Binding the strand surface of a phage tail tube protein

A surface built from strands poses a mixed chemical problem: its nonpolar side chains favor burial, while the charged ones beside them need water or a partner. The target here, a phage tail tube protein, presents such a surface to a 91-residue helical minibinder. All structures are computed rather than measured, so every effect on binding is a prediction.

Target sequence: MSGKITGVATIRVDGQEFPTERGATLNPGGVNRATKMAGRRVFFNEEPVAPTLQATVLHTEDLDIIELGKISNATVLFECDNGQDYMLTGAFVTETAELNSGEGQIRFNMAARTCERI

Starting binder: SLVNPDGWTEAELRKLIRVSRRVVRSTRRAFLDAREEFEAFLALGSDDEELRAQLEKSMEYWRDLFEASQENLRNFKQQLRDLLAAIAAAQ

Backbone model:
């Protein structure tokens, strides 16, 4: 069982809507916590798990795949079908976008600094 | 950054500001907690360099998030002010 959110979503990056296909995925991230002893005290090391997003969007005339790959420090609104929306802040594209010319689609991945339910 | 000429609506900005205030509070608390852990470790005088580095990196990570969240909140507030001024000028 995964904690990932998978489904049809509307994605807006800095207010601009991206025409998504089914299968957009949001992992809201979190923290991993480990304990270690030093002296007689237990210390907690919290390692953040960055929020991530994967999406496939339609390759329209107005969407430049090179400019898509340059997105950095963006605010992303991930709007789920069930009415639950998430705000990602400090978002950037993590991998080069992949163009599927046969399907007219671009696939890309983002990571973000924070992810919060709106 | 990809700029959307339409931007966020007033309702969206107000919602984003509300959530961003929550993020500022939560990242501030996380930073303060991480700083306390790091300082307590340093006070021990331990030679565990791996743990020292992990605690320091955690503190720096949360500090950076807290600072980024503050800037993000300021940016949304400015966008809302600009939007309201534009609306008023159009009347």
């Amino acid at each position: 069982m995964s904690g990932k959110i998978t489904g049809v979503a509307t994605i807006r990056v800095d207010g601009q809507e991206f025409p998504t296909e089914r299968g957009a995925t949001l992992n809201p991230g979190g923290v991993n916590r480990a304990t270690k002893m030093a002296g007689r005290r237990v210390f907690f090391n919290e390692e953040p798990v960055a929020p991530t997003l994967q999406a496939t969007v339609l390759h329209t005339e107005d969407l430049d795949i090179i400019e898509l790959g340059k997105i950095s420090n963006a605010t992303v609104l991930f709007e789920c079908d069930n009415g639950q929306d998430y705000m990602l802040t400090g978002a950037f594209v993590t991998e080069t976008a992949e163009l599927n010319s046969g399907e007219g689609q671009i696939r890309f991945n983002m990571a973000a600094r924070t992810c919060e339910r709106i | 950054s990809l700029v959307n000429p339409d931007g966020w609506t007033e309702a969206e900005l107000r919602k984003l500001i509300r959530v961003s205030r929550r993020v500022v509070r939560s990242t501030r608390r996380a930073f303060l907690d991480a700083r306390e852990e790091f300082e307590a470790f340093l006070a021990l005088g331990s030679d565990d360099e791996e743990l020292r580095a992990q605690l320091e990196k955690s503190m720096e990570y949360w500090r950076d998030l807290f600072e980024a969240s503050q800037e993000n909140l300021r940016n949304f507030k400015q966008q809302l002010r600009d939007l309201l001024a534009a609306i008023a000028a159009a009347q």

Each candidate edits the running best, which is initially the starting binder.

The first candidate is W8M+R22T, and its predicted grip on the target is far looser than before. The binder's loop residue Trp8 originally lies against target Arg12, Asp14, Gly15, Thr75 and Leu77. Arg22, on binder helix 1, forms a salt bridge with target Glu116 and a hydrogen bond to the backbone of Arg117. The variant cannot be placed reliably, and losing either the broad ring or the charge could be responsible.

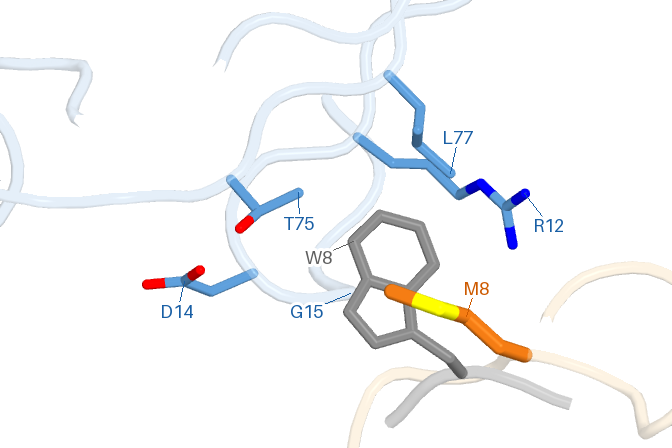
W8M near target Arg12, Asp14, Gly15, Thr75 and Leu77, with the old side chain gray, the new one orange and target residues blue. Each close-up shows one of several predicted models, with close polar atoms joined by dashes; the text counts only contacts that most of the models share.

L2Q+W8E is predicted to make the binder far less potent than the running best. Binder Leu2, also in the loop, has no lasting contact, so suspicion falls on position 8. The new arrangement is uncertain, but glutamate would trade an aromatic surface for a negative charge near target Asp14.

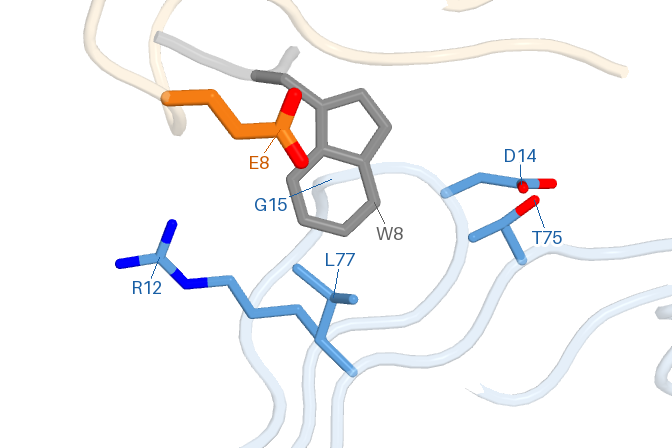
W8E beside target Arg12, Asp14, Gly15, Thr75 and Leu77.

In the modelling, S20Y+L55H appears to compromise binding severely. Ser20 on binder helix 1 grazes target Met87, and Leu55 on helix 2 rests on target Phe43. Tyrosine may crowd the first spot, and polar histidine may suit the second poorly, but no dependable structure emerges to tell these apart.

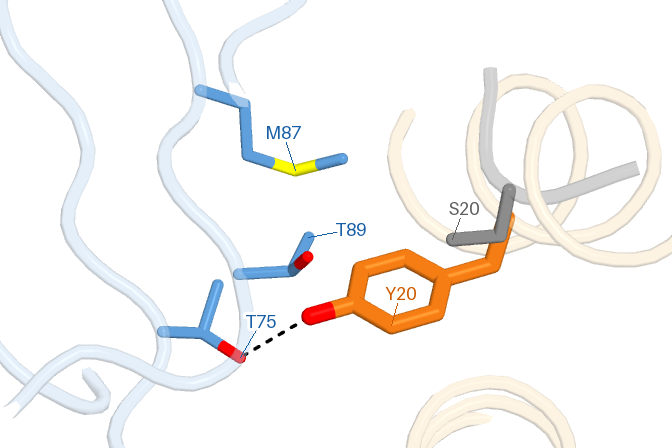
S20Y with target Thr75, Met87 and Thr89.

The K15Y+E50R variant's computed grip is looser than before. Lys15 on binder helix 1 lies along target Ile118, whereas Glu50 on helix 2 has no regular partner. A rigid ring may fit less well than lysine's flexible chain, although the variant's position is too uncertain to say.

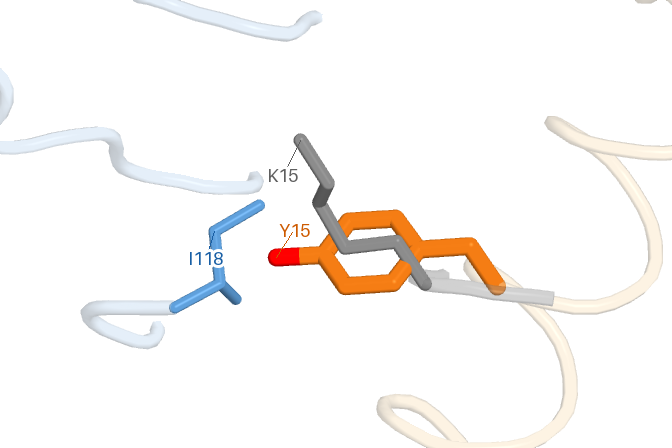
K15Y next to target Ile118.

N4S+E12H is expected to leave the binder about equally potent. Binder loop position 4 stays free of the target. On helix 1, Glu12 pairs with target Arg12 but sits near the like-charged Glu79; histidine instead leans on target Arg12 and Leu77. New packing and reduced repulsion may offset the lost salt bridge.

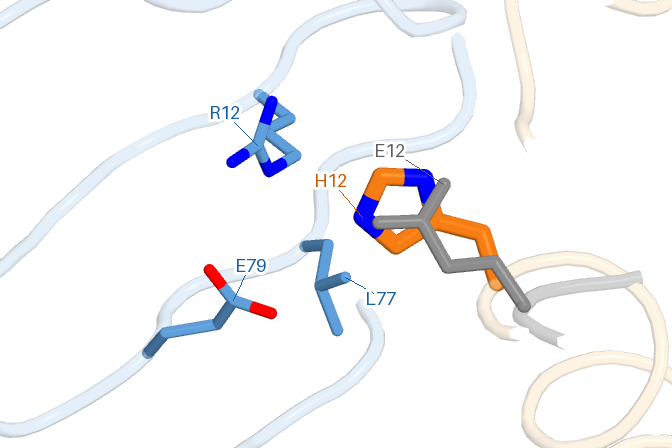
E12H among target Arg12, Leu77 and Glu79.

By prediction, S26A+L65V appears neutral. Binder helix 1 loses Ser26's faint touch on target Glu116. On helix 2, Leu65 sits against target Arg113 and Thr114, which the shorter valine only skims. That packing seems to contribute little in this setting.

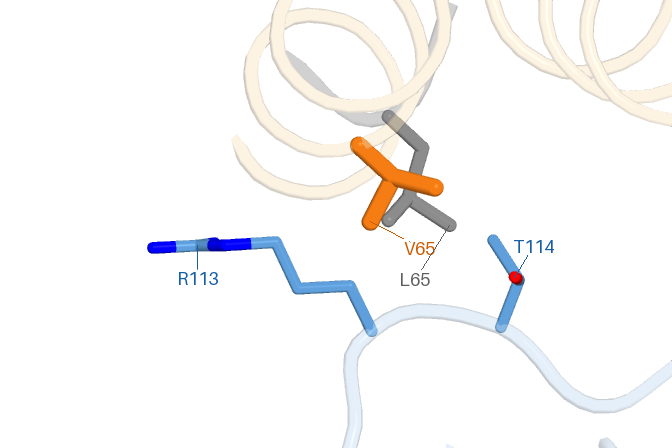
L65V facing target Arg113 and Thr114.

With L2Y+N4S, the modelled grip is no tighter or looser than before. Neither binder loop position holds a persistent contact before or after, which plausibly explains their tolerance.

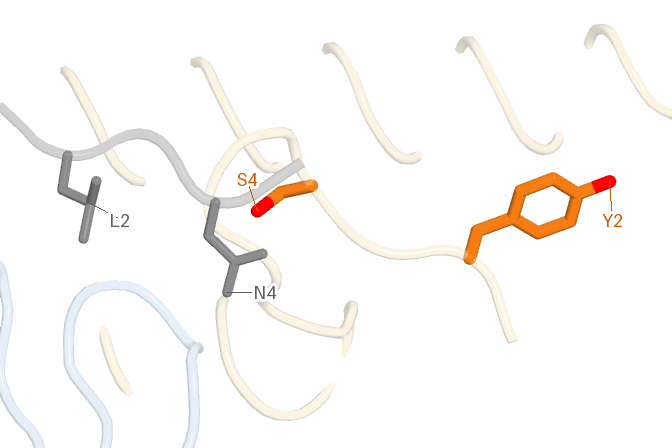
L2Y+N4S, with the old binder laid onto the new pose and no target residue near enough to draw.

L2Y+A40E is predicted to leave potency about the same. Binder position 2 again stays unengaged. Ala40 on helix 1 touches target Phe43, while its glutamate replacement forms a salt bridge with target Arg41. Pairing charges means partly stripping them of water, so the exchange may bring no net gain.

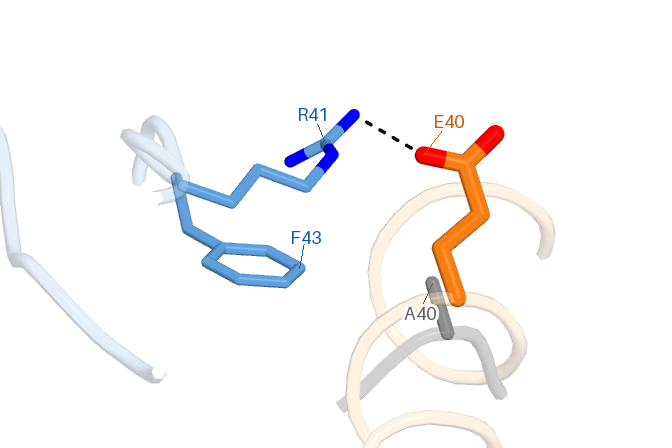
A40E with target Arg41 and Phe43.

In the calculations, W8V+L55E appears to weaken binding greatly, and no trustworthy placement results. Valine is probably too small to span the patch under binder Trp8, and glutamate would put a charge where binder Leu55 meets target Phe43. Either could account for the loss. The starting binder remains the running best.

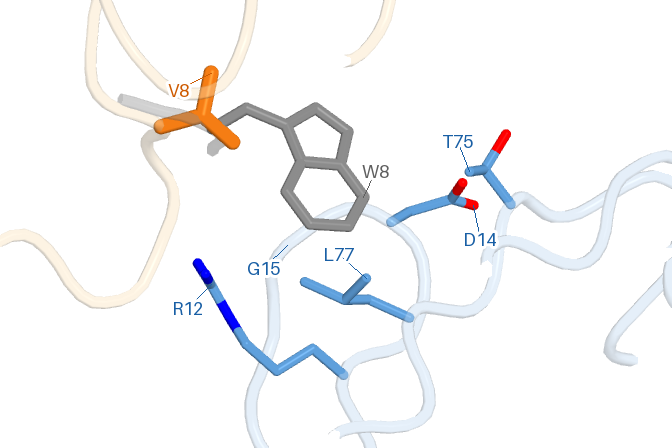
W8V laid onto the earlier design's pose, with target Arg12, Asp14, Gly15, Thr75 and Leu77.

The K15M+A30R variant's predicted grip is far tighter than before. Binder Met15 keeps lysine's contact with target Ile118 and adds Leu77, as suits a flexible, uncharged chain among nonpolar neighbors. Further along helix 1, Arg30 forms a salt bridge with target Glu46, where alanine had no partner. Binder Leu2 also settles against target Glu67 and Leu68. The edits' shares cannot be separated, and both pass into the new running best.

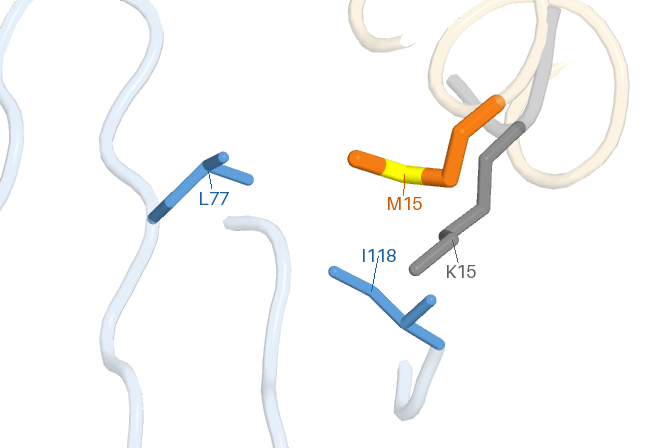
K15M beside target Leu77 and Ile118.

L51V+Q54R, on helix 2, is computed to leave the binder about as potent as the running best. Valine preserves leucine's contact with target Lys36. Binder Gln54 brushes target Asn45, whereas arginine pairs with target Glu47 but also presses against the positive Lys36. Attraction and repulsion may cancel, and the edits are not kept.

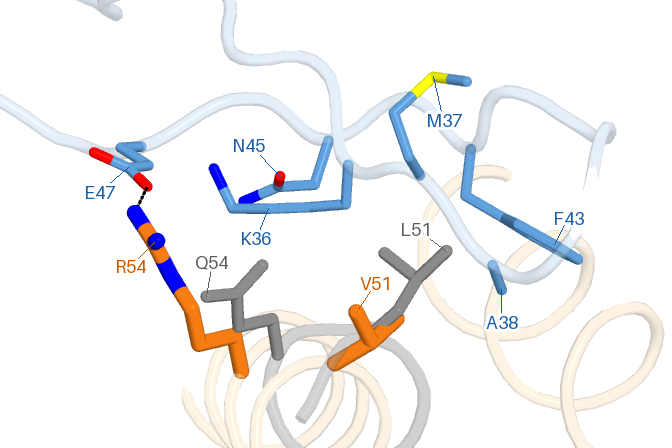
L51V+Q54R with target Lys36, Met37, Ala38, Phe43, Asn45 and Glu47.

As modelled, R22N+E37N appears to compromise binding. Binder Asn22 scarcely reaches target Glu116, losing arginine's salt bridge and backbone hydrogen bond. Asn37, also on helix 1, retains glutamate's hydrogen bond to the target Phe44 backbone and adds contact with Phe43. Position 22 is therefore the likelier cause.

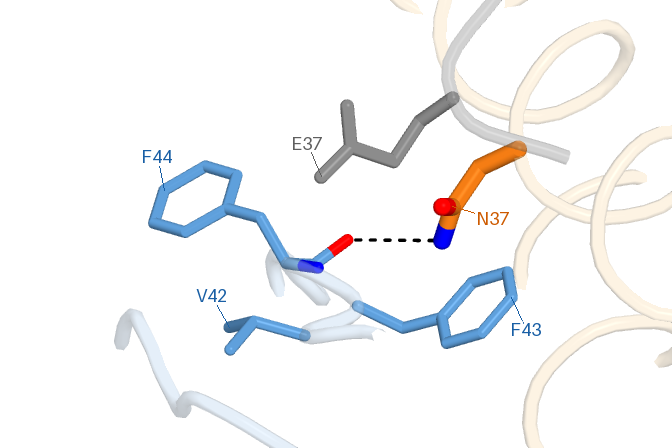
E37N alongside target Val42, Phe43 and Phe44.

For N4D+R22H, the expected grip is looser than before. In the running best, binder Asn4 lies against target Gly15 and Gln16; aspartate only grazes Gln16. Binder His22 keeps none of arginine's contacts, probably because it is shorter and mostly uncharged. Both edits may contribute.

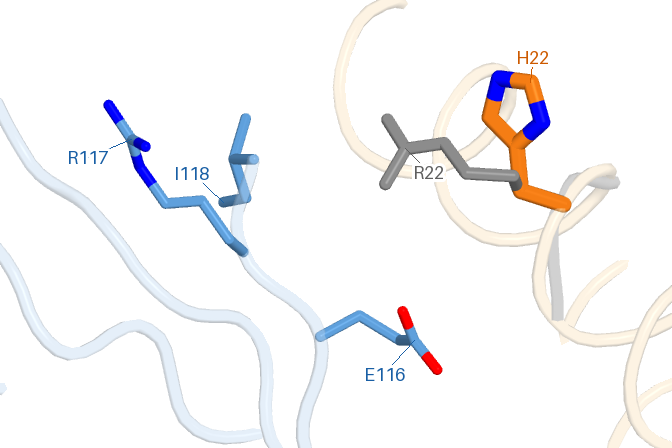
R22H with target Glu116, Arg117 and Ile118.

R22P+D64A is predicted to render the binder less potent. Proline loses the links to target Glu116 and Arg117 and may distort helix 1, since it lacks a backbone amide hydrogen. On binder helix 2, the previously unengaged position 64 gains just a light touch on target Arg113.

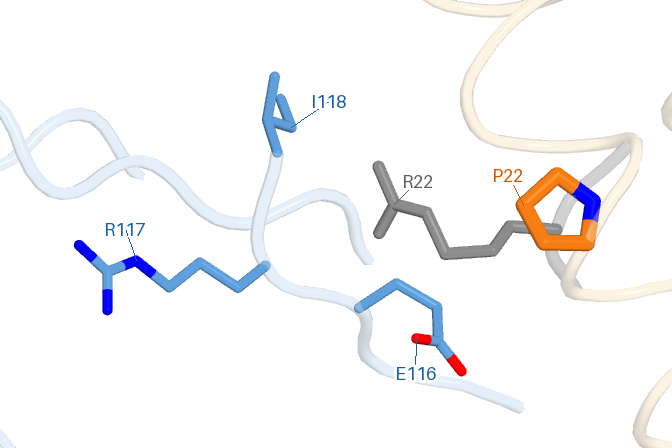
R22P near target Glu116, Arg117 and Ile118.

By computation, W8H+E50D appears to reduce binding. Of the patch that binder Trp8 covers, histidine retains only target Asp14, suggesting that a smaller ring is insufficient. Shortening binder Glu50 also removes a marginal contact with target Lys36.

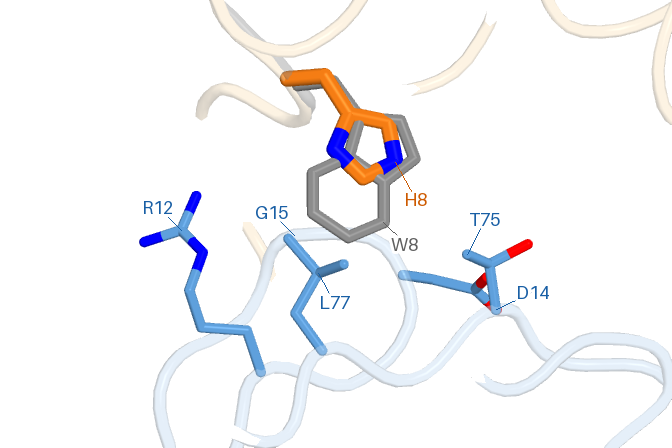
W8H with target Arg12, Asp14, Gly15, Thr75 and Leu77.

The S20A+L65I+N72D variant's modelled grip is tighter than before. On binder helix 2, Asn72 hardly meets target Thr89, but aspartate sits against it and forms a salt bridge with target Arg113. Binder Ala20 still grazes target Met87, and Ile65 still rests on target Arg113. The new charge pair is a plausible explanation, though it is not tested alone. All three edits join the running best.

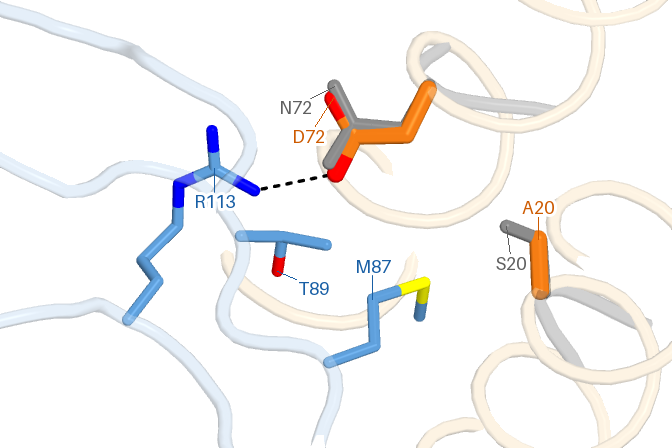
N72D and S20A with target Met87, Thr89 and Arg113.

F41Y+Y61V is expected to render the binder more potent than the running best. Position 41 on binder helix 1 keeps its contacts with target Ala38 and Phe43, and position 61 on helix 2 stays on target Pro48, so these contacts do not explain the gain. Nearby, binder Ser58 gains a hydrogen bond to the target Glu46 backbone and binder Ile65 reaches Pro48, perhaps reflecting closer seating. Both edits are carried forward.

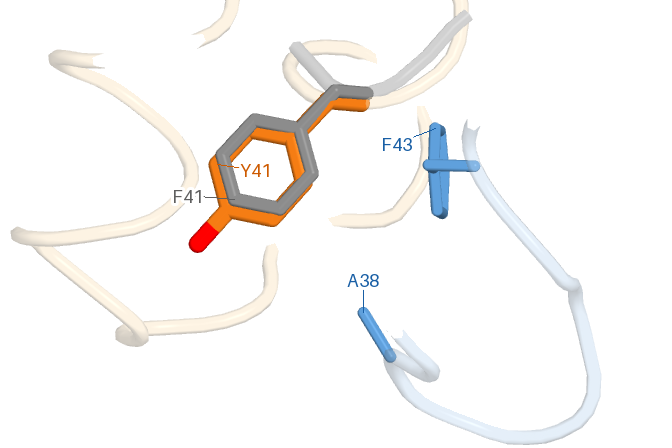
F41Y against target Ala38 and Phe43.

In the prediction, G7K+F76I appears neutral. Binder loop residue Gly7 skims target Arg12, Asp14 and Gly15, while lysine makes a backbone hydrogen bond to Arg12. On binder helix 2, Phe76 covers target Thr75 and Met87, while isoleucine only just reaches Thr75. A gain may balance a loss, and neither edit is kept.

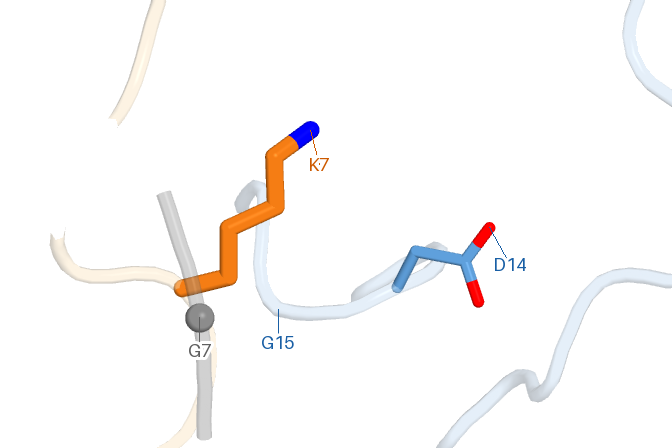
G7K beside target Asp14 and Gly15.

The overall best design carries K15M+S20A+A30R+F41Y+Y61V+L65I+N72D. It is predicted to bind far better than the start, with a confidently modelled interface.

Final binder: SLVNPDGWTEAELRMLIRVARRVVRSTRRRFLDAREEFEAYLALGSDDEELRAQLEKSMEVWRDIFEASQEDLRNFKQQLRDLLAAIAAAQ

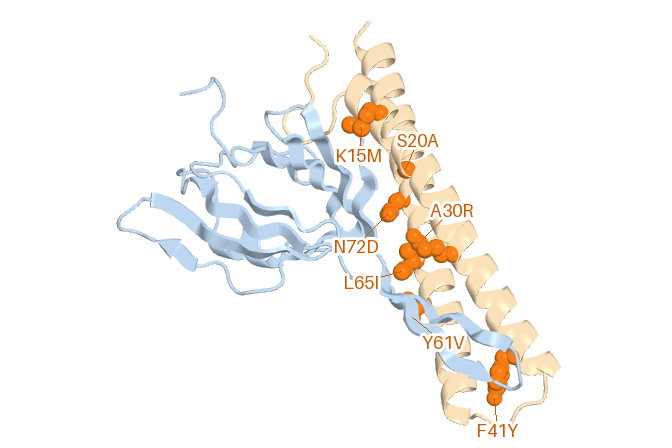
The whole final complex, with the target pale blue, the binder pale orange and side chains that differ from the start as orange spheres.

Against this target, the predictions favor nonpolar coverage bordered by matched charges. At one end, that means tryptophan's broad ring at binder position 8, a flexible nonpolar chain at 15 against target Leu77 and Ile118, and binder Leu16, Val19 and Phe76 around target Met87. At the other, binder Tyr41, Leu44, Leu51 and Leu55 surround target Phe43. Between them, binder Val61, Trp62 and Ile65 cover target Pro48. The favored charges are binder Arg22, Arg30 and Asp72, facing target Glu116, Glu46 and Arg113 respectively.

The predictions disfavor candidates that shrink binder Trp8, replace Arg22, put a polar residue at 55, or place tyrosine at 15 or 20, although each of these lessons comes from combined edits. An added salt bridge appears to offer little when it displaces packing or brings like charges together.